Substitutions in an antibody Fv against a Mesorhizobium DUF4304 domain-containing protein

Target sequence: MSMDKKELTYLLNDELSRYGFRKKSTTWYRDLQESLQVVDLQKSNFSNLFYANICCVPGGMSVDGLPTPKENKCPIRIRLDSAFPKNKIEIQKALDLDSKEITDDDRATMISIFLRELILPFLENLKDLKNIKHSIESGLLDNGMVYVSAKKFLGISI

Starting Fv, numbered sequentially along each chain: VH: EVKLVESGGGLVKPGGSLKLSCAASGFTVSSYRMSWVRQTADKRLEWVASITRSGIISYSGSVKGRFTISRDIARNILYLQMSSLRSEDTAMYYCARGDIDYFALDYWGQGTLVTVSA VL: DVVVTQTPLSLPVSLGDQASISCRSSQSAQYPLLSVLLEWYLQKPGQSPKLLIYKASNRASGVPDRFSGSGSGTDFTLKISRVEAEDLGVYYCFQNLMSPRTFGGGTKLEIK

In silico complex, binder last:
Amino acid sequence: MSMDKKELTYLLNDELSRYGFRKKSTTWYRDLQESLQVVDLQKSNFSNLFYANICCVPGGMSVDGLPTPKENKCPIRIRLDSAFPKNKIEIQKALDLDSKEITDDDRATMISIFLRELILPFLENLKDLKNIKHSIESGLLDNGMVYVSAKKFLGISI
Amino acid sequence: EVKLVESGGGLVKPGGSLKLSCAASGFTVSSYRMSWVRQTADKRLEWVASITRSGIISYSGSVKGRFTISRDIARNILYLQMSSLRSEDTAMYYCARGDIDYFALDYWGQGTLVTVSA
Amino acid sequence: DVVVTQTPLSLPVSLGDQASISCRSSQSAQYPLLSVLLEWYLQKPGQSPKLLIYKASNRASGVPDRFSGSGSGTDFTLKISRVEAEDLGVYYCFQNLMSPRTFGGGTKLEIK
Repeated sequence: MSMDKKELTYLLNDELSRYGFRKKSTTWYRDLQESLQVVDLQKSNFSNLFYANICCVPGGMSVDGLPTPKENKCPIRIRLDSAFPKNKIEIQKALDLDSKEITDDDRATMISIFLRELILPFLENLKDLKNIKHSIESGLLDNGMVYVSAKKFLGISI
Repeated sequence: EVKLVESGGGLVKPGGSLKLSCAASGFTVSSYRMSWVRQTADKRLEWVASITRSGIISYSGSVKGRFTISRDIARNILYLQMSSLRSEDTAMYYCARGDIDYFALDYWGQGTLVTVSA
Repeated sequence: DVVVTQTPLSLPVSLGDQASISCRSSQSAQYPLLSVLLEWYLQKPGQSPKLLIYKASNRASGVPDRFSGSGSGTDFTLKISRVEAEDLGVYYCFQNLMSPRTFGGGTKLEIK
């Protein structure tokens, strides 16, 4: 039986919950006080290809007054495969439920490795206001989206 | 103390069935990837089957369709239901725990011997 | 299936010698720039296999520092800097990245 969206979501939740994330639909939140961290699973319009989005809200910023804002409202966000272009093929393969190239067991192993070696270390660079500012200034988020409001909040020259 | 104890091995004729059990203590089986690994008389090791924390199951090609891995979380037992047994299934069957982080087989039981012979 | 080939099949040594065992995987045991899921196990006579090395080079808990692992991609090596009697047995490498997971054929470390 091929993995579906429900099973992929369960697999991600099994891993992310071990690291302090809590799920709301297909979006995971971890509040480190100076950083609200977000991981989001987004389905392609045309297939069972999914994207993993990494987001954060700097502590003290409000996003519509919500404690768990939607991914597309987060002032800092980047797609996992844009953050790690050298692993783009493997990331897309792991998140492509139409792919016949890998087994569900392979997918589970890939997701575990990517979480531990790509997603979580990337989020460590966004763990507090100082690290968020450094990460923006150093170009870590250049392939993603950083709102002017987040730059102003962090005191970054525009 | 982490401990794994296999049982249920024995002598069976080709085409027969056996159900192996692996009783775990010192940890919860549903918290780890659990595997069956077998060793033939020539000392070769073969991975047989695994079940992940989330319940994703995989089999080697040699046993797929004939063997079923399962677990009883309440009793903390891993099972291997073997059907349509063949002489090449003769082996010592080990239960092994996969480490949380990278799934290395960090604990093994003592094994239970399965012999398939006419 | 990923084929894992060990050499040599038998490795006779004197106590105190350095020993070296090779493992080659027909496909990479790692994704680009990420950790290698390649392990080494030792099975002493009459015992179950025990984990020695994980991620190609990390010693498992309680494993002496005379054991070292190295390699990446498809080629891996286990070295024992000074063989002791307790090190005798059969060594297996295991690629744990792709299903089906596959063991090497084993290397018997034995006294000359």

All structures were predicted, and each effect came from comparing modelled interfaces rather than from measurement.

Mutant 1. VH R33Y+I100Y replaced R33, which formed a salt bridge with target D105 and a hydrogen bond to T109, and I100, whose backbone bonded to target R116. The pair was predicted to be harmful, and the starting Fv remained the working design. VH Y100 kept the backbone bond and packed against target R18, but VH Y33 only grazed D105, and VL R101 lost its salt bridge with target D106. Poorer charge pairing at this acidic patch was a plausible cause, though neither substitution was tested alone.

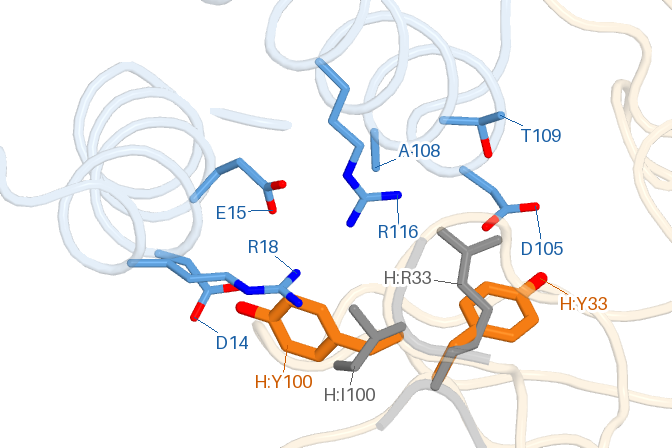
VH I100Y and R33Y near target R18, D105, T109 and R116, with old side chains in gray, new ones in orange and target residues in blue. These views use one predicted model apiece and draw its polar contacts as dashes; only those that persist from model to model count as bonds in the text.

Mutant 2. VH F103L exchanged a CDR-H3 ring that lay against target S112. The prediction was that it was harmless, but with no gain it was not kept. VH L103 packed on target T109 instead. New hydrogen bonds to target D105 and D106 may have offset those lost from VH R33 and Y102.

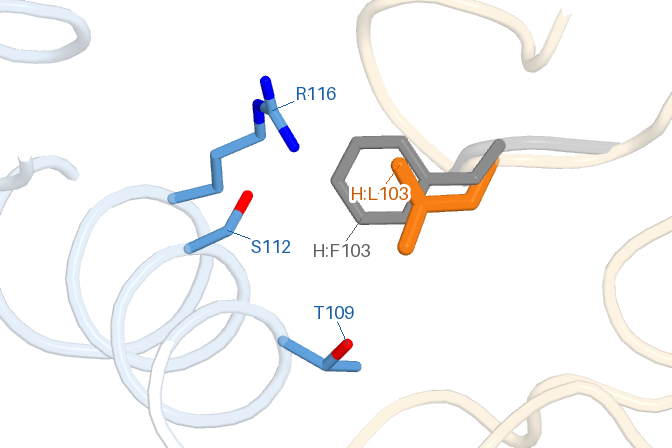
VH F103L beside target T109, S112 and R116.

Mutant 3. VH I100V was combined with VL L33V+R101D. VH I100 had bonded through its backbone to target R116, VL L33 had rested on target K86, and VL R101 had formed salt bridges with target D105 and D106 and a hydrogen bond to T109. The set was expected to hurt badly and was dropped. No reliable binding arrangement emerged. Placing a negative charge opposite the target's aspartates was the likeliest cause, although the other substitutions may have contributed.

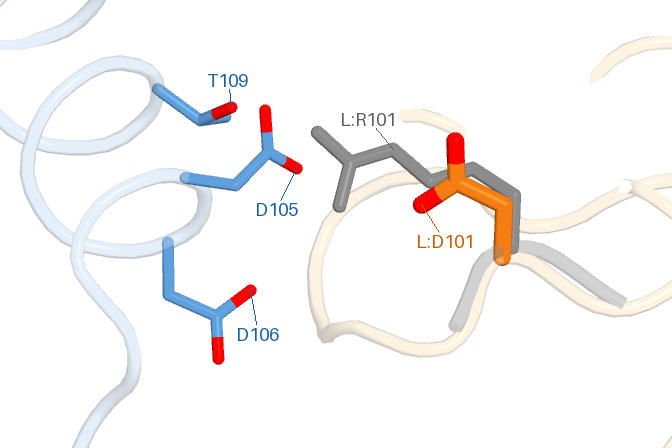
VL R101D with target D105, D106 and T109.

Mutant 4. VH I56A+VL R101Y shortened a side chain that packed on target D104 and replaced the arginine paired with target D105 and D106. This mutant was predicted to be very harmful and was discarded. The Fv again could not be placed with confidence. Tyrosine carries no charge to complement the aspartates, and the parallel with mutant 3 pointed to VL R101 as an anchor, without isolating it.

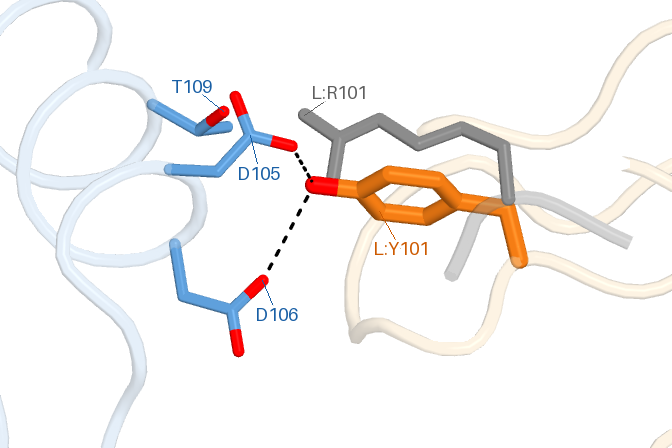
VL R101Y shown against target D105, D106 and T109.

Mutant 5. VH Y102H+VL L37G altered a tyrosine that packed on and hydrogen-bonded to target E117, and a leucine that covered target I113. Together they were expected to hurt, so the working design stood. VH H102 only brushed target R116, and VL G37 made no lasting contact. The smaller residues probably left this face of the target helix less well covered.

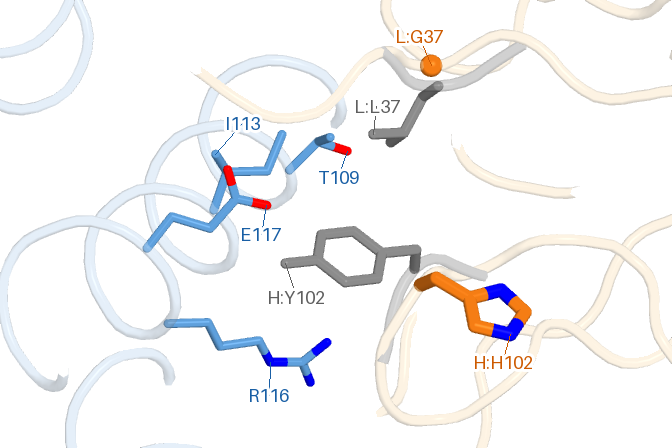
VH Y102H and VL L37G around target I113, R116 and E117.

Mutant 6. VH I100P+VL Y31F changed the residue whose backbone bonded to target R116 and a ring lying on target E90, M110 and I113. The combination was predicted to be harmless and was not adopted. Both new residues preserved those contacts, suggesting that neither the isoleucine side chain nor the tyrosine hydroxyl was essential.

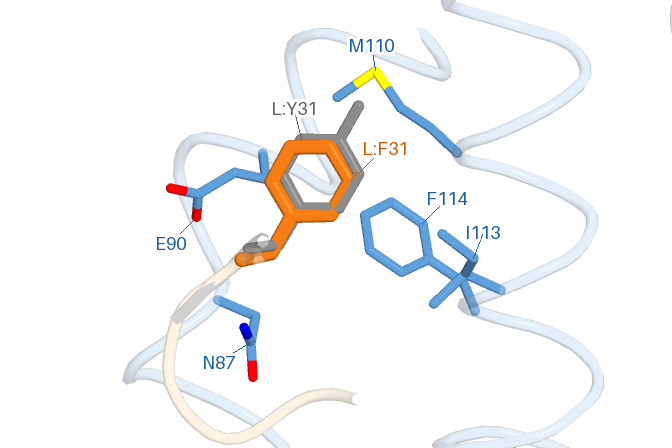
VL Y31F among target E90, M110, I113 and F114.

Mutant 7. VH D101Y replaced an aspartate that had a salt bridge with target R18 and a backbone bond to R116. Little change was expected, and the aspartate stayed. VH Y101 retained the backbone bond, while VH F103 gained packing on target T109. The salt bridge appeared dispensable.

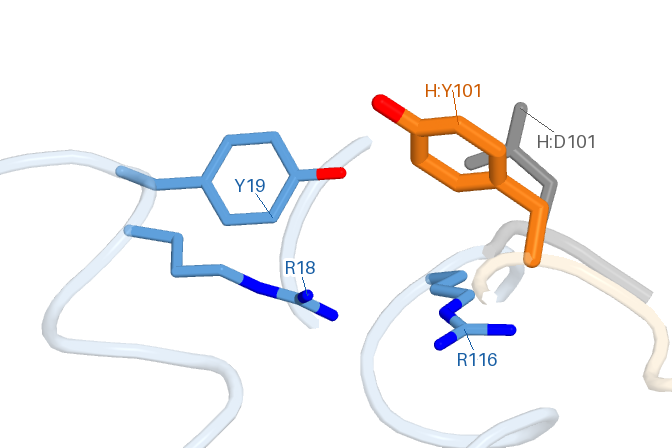
VH D101Y next to target R18, Y19 and R116.

Mutant 8. VH S58A removed the hydroxyl from a CDR-H2 serine that packed against target D105. It was predicted to be helpful, and this mutant became the working design. VH A58 packed on the same aspartate, so the contacts did not explain the gain. Burying a methyl group may have cost less than burying a hydroxyl.

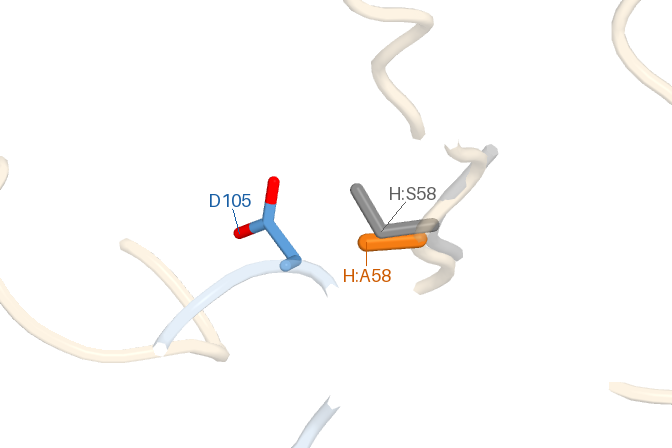
VH S58A beside target D105.

Mutant 9. VL P32V replaced a CDR-L1 proline that packed on target E90 and bonded through its backbone to N87. It was expected neither to help nor to hurt, and was set aside. VL V32 added a backbone bond to E90, plausibly using the amide hydrogen that proline lacks. VL L33 lost contact with target K86, which may have cancelled the benefit.

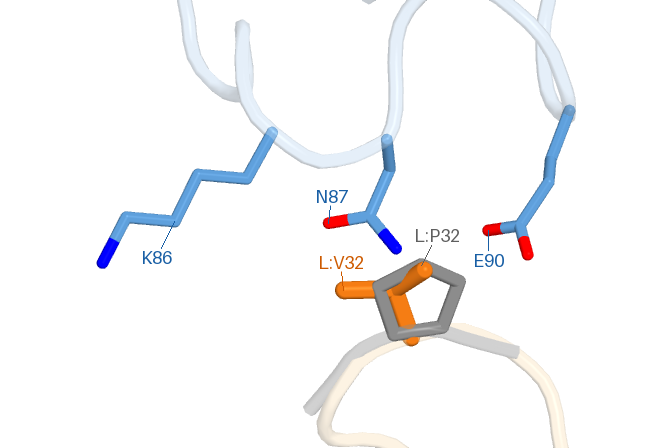
VL P32V near target K86, N87 and E90.

Mutant 10. VL S35R put a long, positive side chain in place of a serine that hydrogen-bonded to target E117 through both backbone and side chain. Predicted to be harmless but no better, it was left out. VL R35 found no stable partner, despite the nearby glutamate. Its neighbours traded contacts, with VL Q30 bonding to target K93 and VL L33 to E90, so the loop seemed able to compensate.

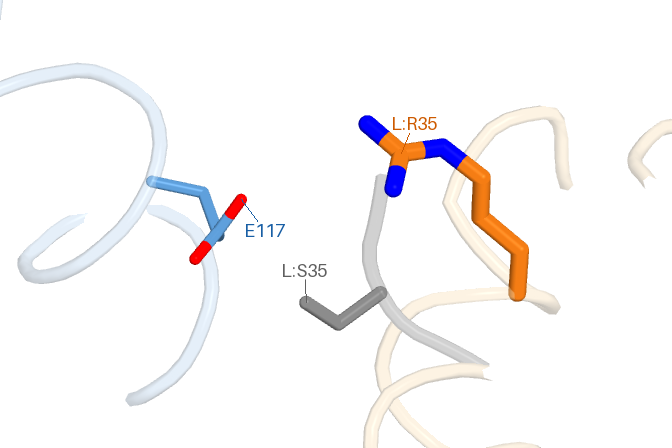
VL S35R with target E117.

Mutant 11. VH T52N+S54P changed a threonine that lightly touched target D105 and A108, and a serine that packed on target Y10. The pair was expected to help, and both joined VH S58A in the working design. VH N52 only skimmed A108, whereas VH P54 packed on both Y10 and D14. Proline may have steadied CDR-H2 against this helix, but the contributions were not separated.

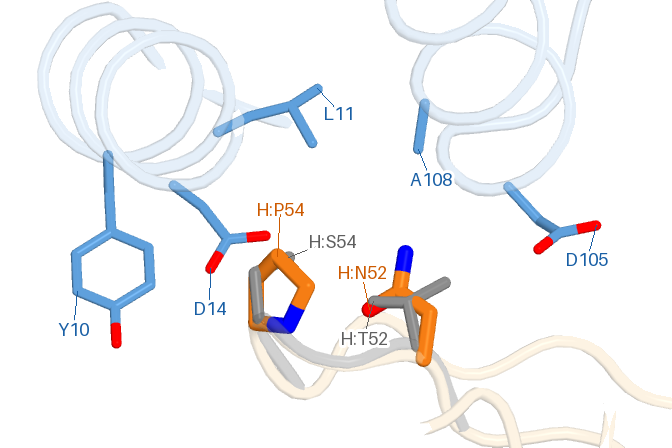
VH S54P and T52N near target Y10, L11, D14, D105 and A108.

Mutant 12. VH D101E lengthened the acidic residue that paired with target R18 and bonded through its backbone to R116. The substitution was predicted to be harmless and was not carried forward. VH E101 lost the salt bridge but kept the backbone bond. As with tyrosine, the main chain seemed to matter more here than the side chain.

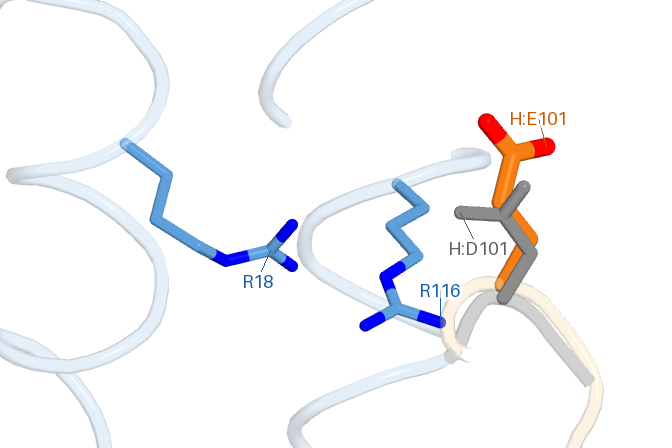
VH D101E with target R18 and R116.

Mutant 13. VL Q30E introduced a negative charge at a position with no consistent target contact. This was expected to hurt, and the glutamine was retained. VL E30 found no partner either, and VL P32 stopped packing on target E90. A small loop shift was possible, but the contacts gave no clear explanation.

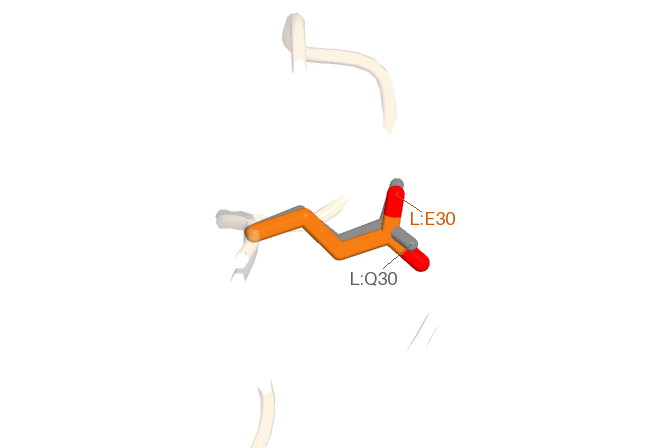
VL Q30E, with no target residue close enough to be drawn.

Mutant 14. VL P32V was tried on the updated working design, where the proline still contacted target N87 and E90. Once more it was predicted to be harmless, and it was not kept. The extra backbone bond to E90 returned, perhaps balanced by lost packing of VL L33 on target K86 and VH F103 on target S112.

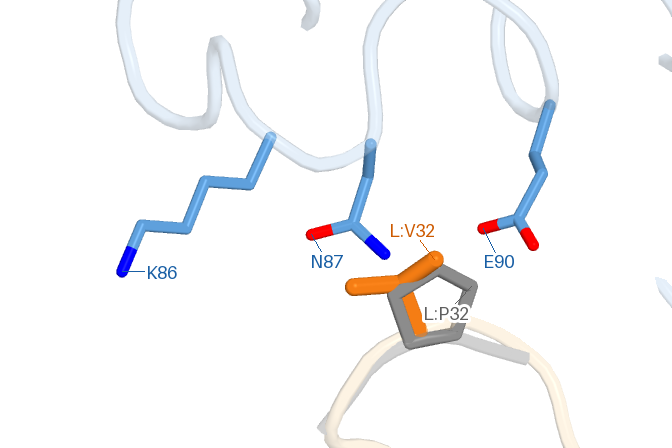
VL P32V alongside target K86, N87 and E90.

Mutant 15. VH R53W was joined with VL P32I+L37R. VH R53 had formed a salt bridge with target D14 while lying near the like-charged R18, VL P32 had contacted target N87 and E90, and VL L37 had packed on target I113. The set was predicted to be strongly harmful and was rejected. VH W53 packed on target L11 and S112 and hydrogen-bonded to D14, VL I32 met target N87, F114 and L118, and VL R37 paired with target E117. However, VH Y102 lost its hold on E117, and VH D101 its salt bridge with R18. The bulkier residues may have disturbed the fit of CDR-H3, though none could be singled out.

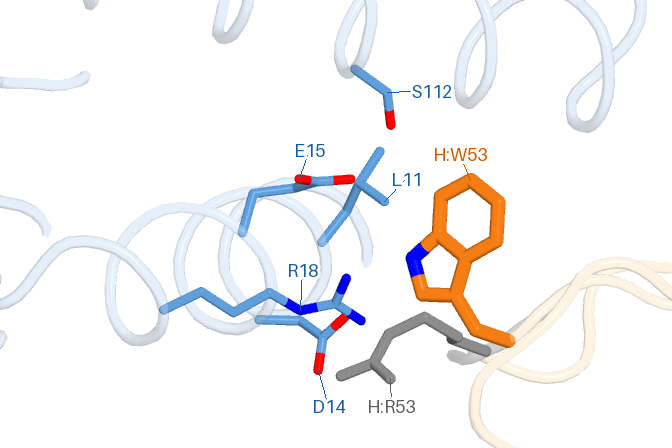
VH R53W among target L11, D14, E15, R18 and S112.

Mutant 16. VH P54N was combined with VL Q30E+P32V. VH P54 had packed on target Y10 and D14, VL Q30 had lacked a steady partner, and VL P32 had contacted target N87 and E90. This combination was expected to help and became the working design. VH N54 packed on target L11 and hydrogen-bonded to D14. VL E30 now packed on target I89 and formed a salt bridge with K93, while VL V32 bonded through its backbone to E90. Since Q30E alone had been predicted to be harmful and P32V harmless, the valine may have let the glutamate reach K93. VH P54N was never tested alone and could also have accounted for the gain.

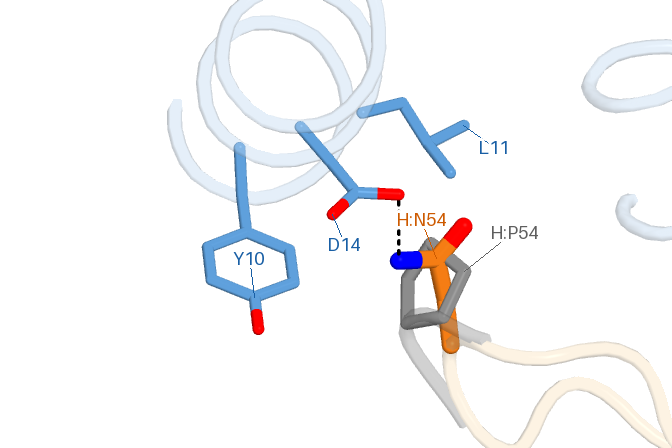
VH P54N beside target Y10, L11 and D14.

Mutant 16 was the best design overall, predicted to be far better than the start, with a confidently modelled interface. It carried VH T52N+S54N+S58A and VL Q30E+P32V.

Final Fv: VH: EVKLVESGGGLVKPGGSLKLSCAASGFTVSSYRMSWVRQTADKRLEWVASINRNGIIAYSGSVKGRFTISRDIARNILYLQMSSLRSEDTAMYYCARGDIDYFALDYWGQGTLVTVSA VL: DVVVTQTPLSLPVSLGDQASISCRSSQSAEYVLLSVLLEWYLQKPGQSPKLLIYKASNRASGVPDRFSGSGSGTDFTLKISRVEAEDLGVYYCFQNLMSPRTFGGGTKLEIK

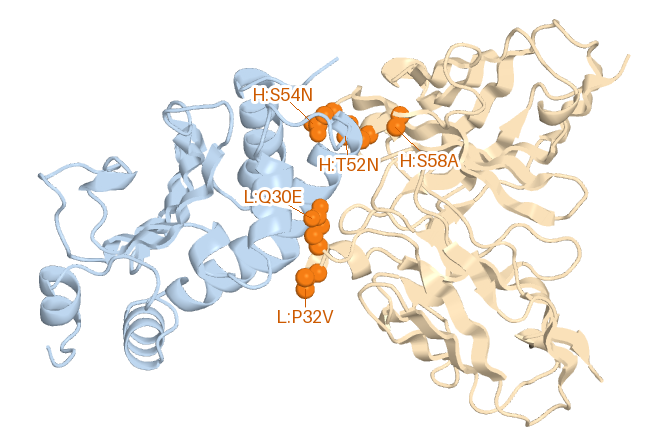
The final complex, with the target in pale blue, the Fv in pale orange and side chains that differ from the start as orange spheres.

The predictions favored a binder that followed the target helix from D104 to L118. Its acidic end, D105 and D106, suited a positive partner in VL R101, while VH R33 bonded to nearby T109 and a small alanine fitted at VH 58. Farther along, target M110, I113, F114 and E117 were covered by aromatic and aliphatic side chains, including VL Y31, L34 and L37 and VH Y102. Target R116 took backbone bonds from VH 100 and 101, where side chains were more interchangeable.

At the edges, the favored design met target D14 with arginine at VH 53 and asparagine at VH 54, and target E90 with the CDR-L1 backbone. Glutamate at VL 30 was favored only in the combination where it reached target K93. The predictions argued against combinations that removed the arginines facing the acidic patch, shrank the residues over I113 and E117, or added bulk at VH 53 and VL 32 and 37 together.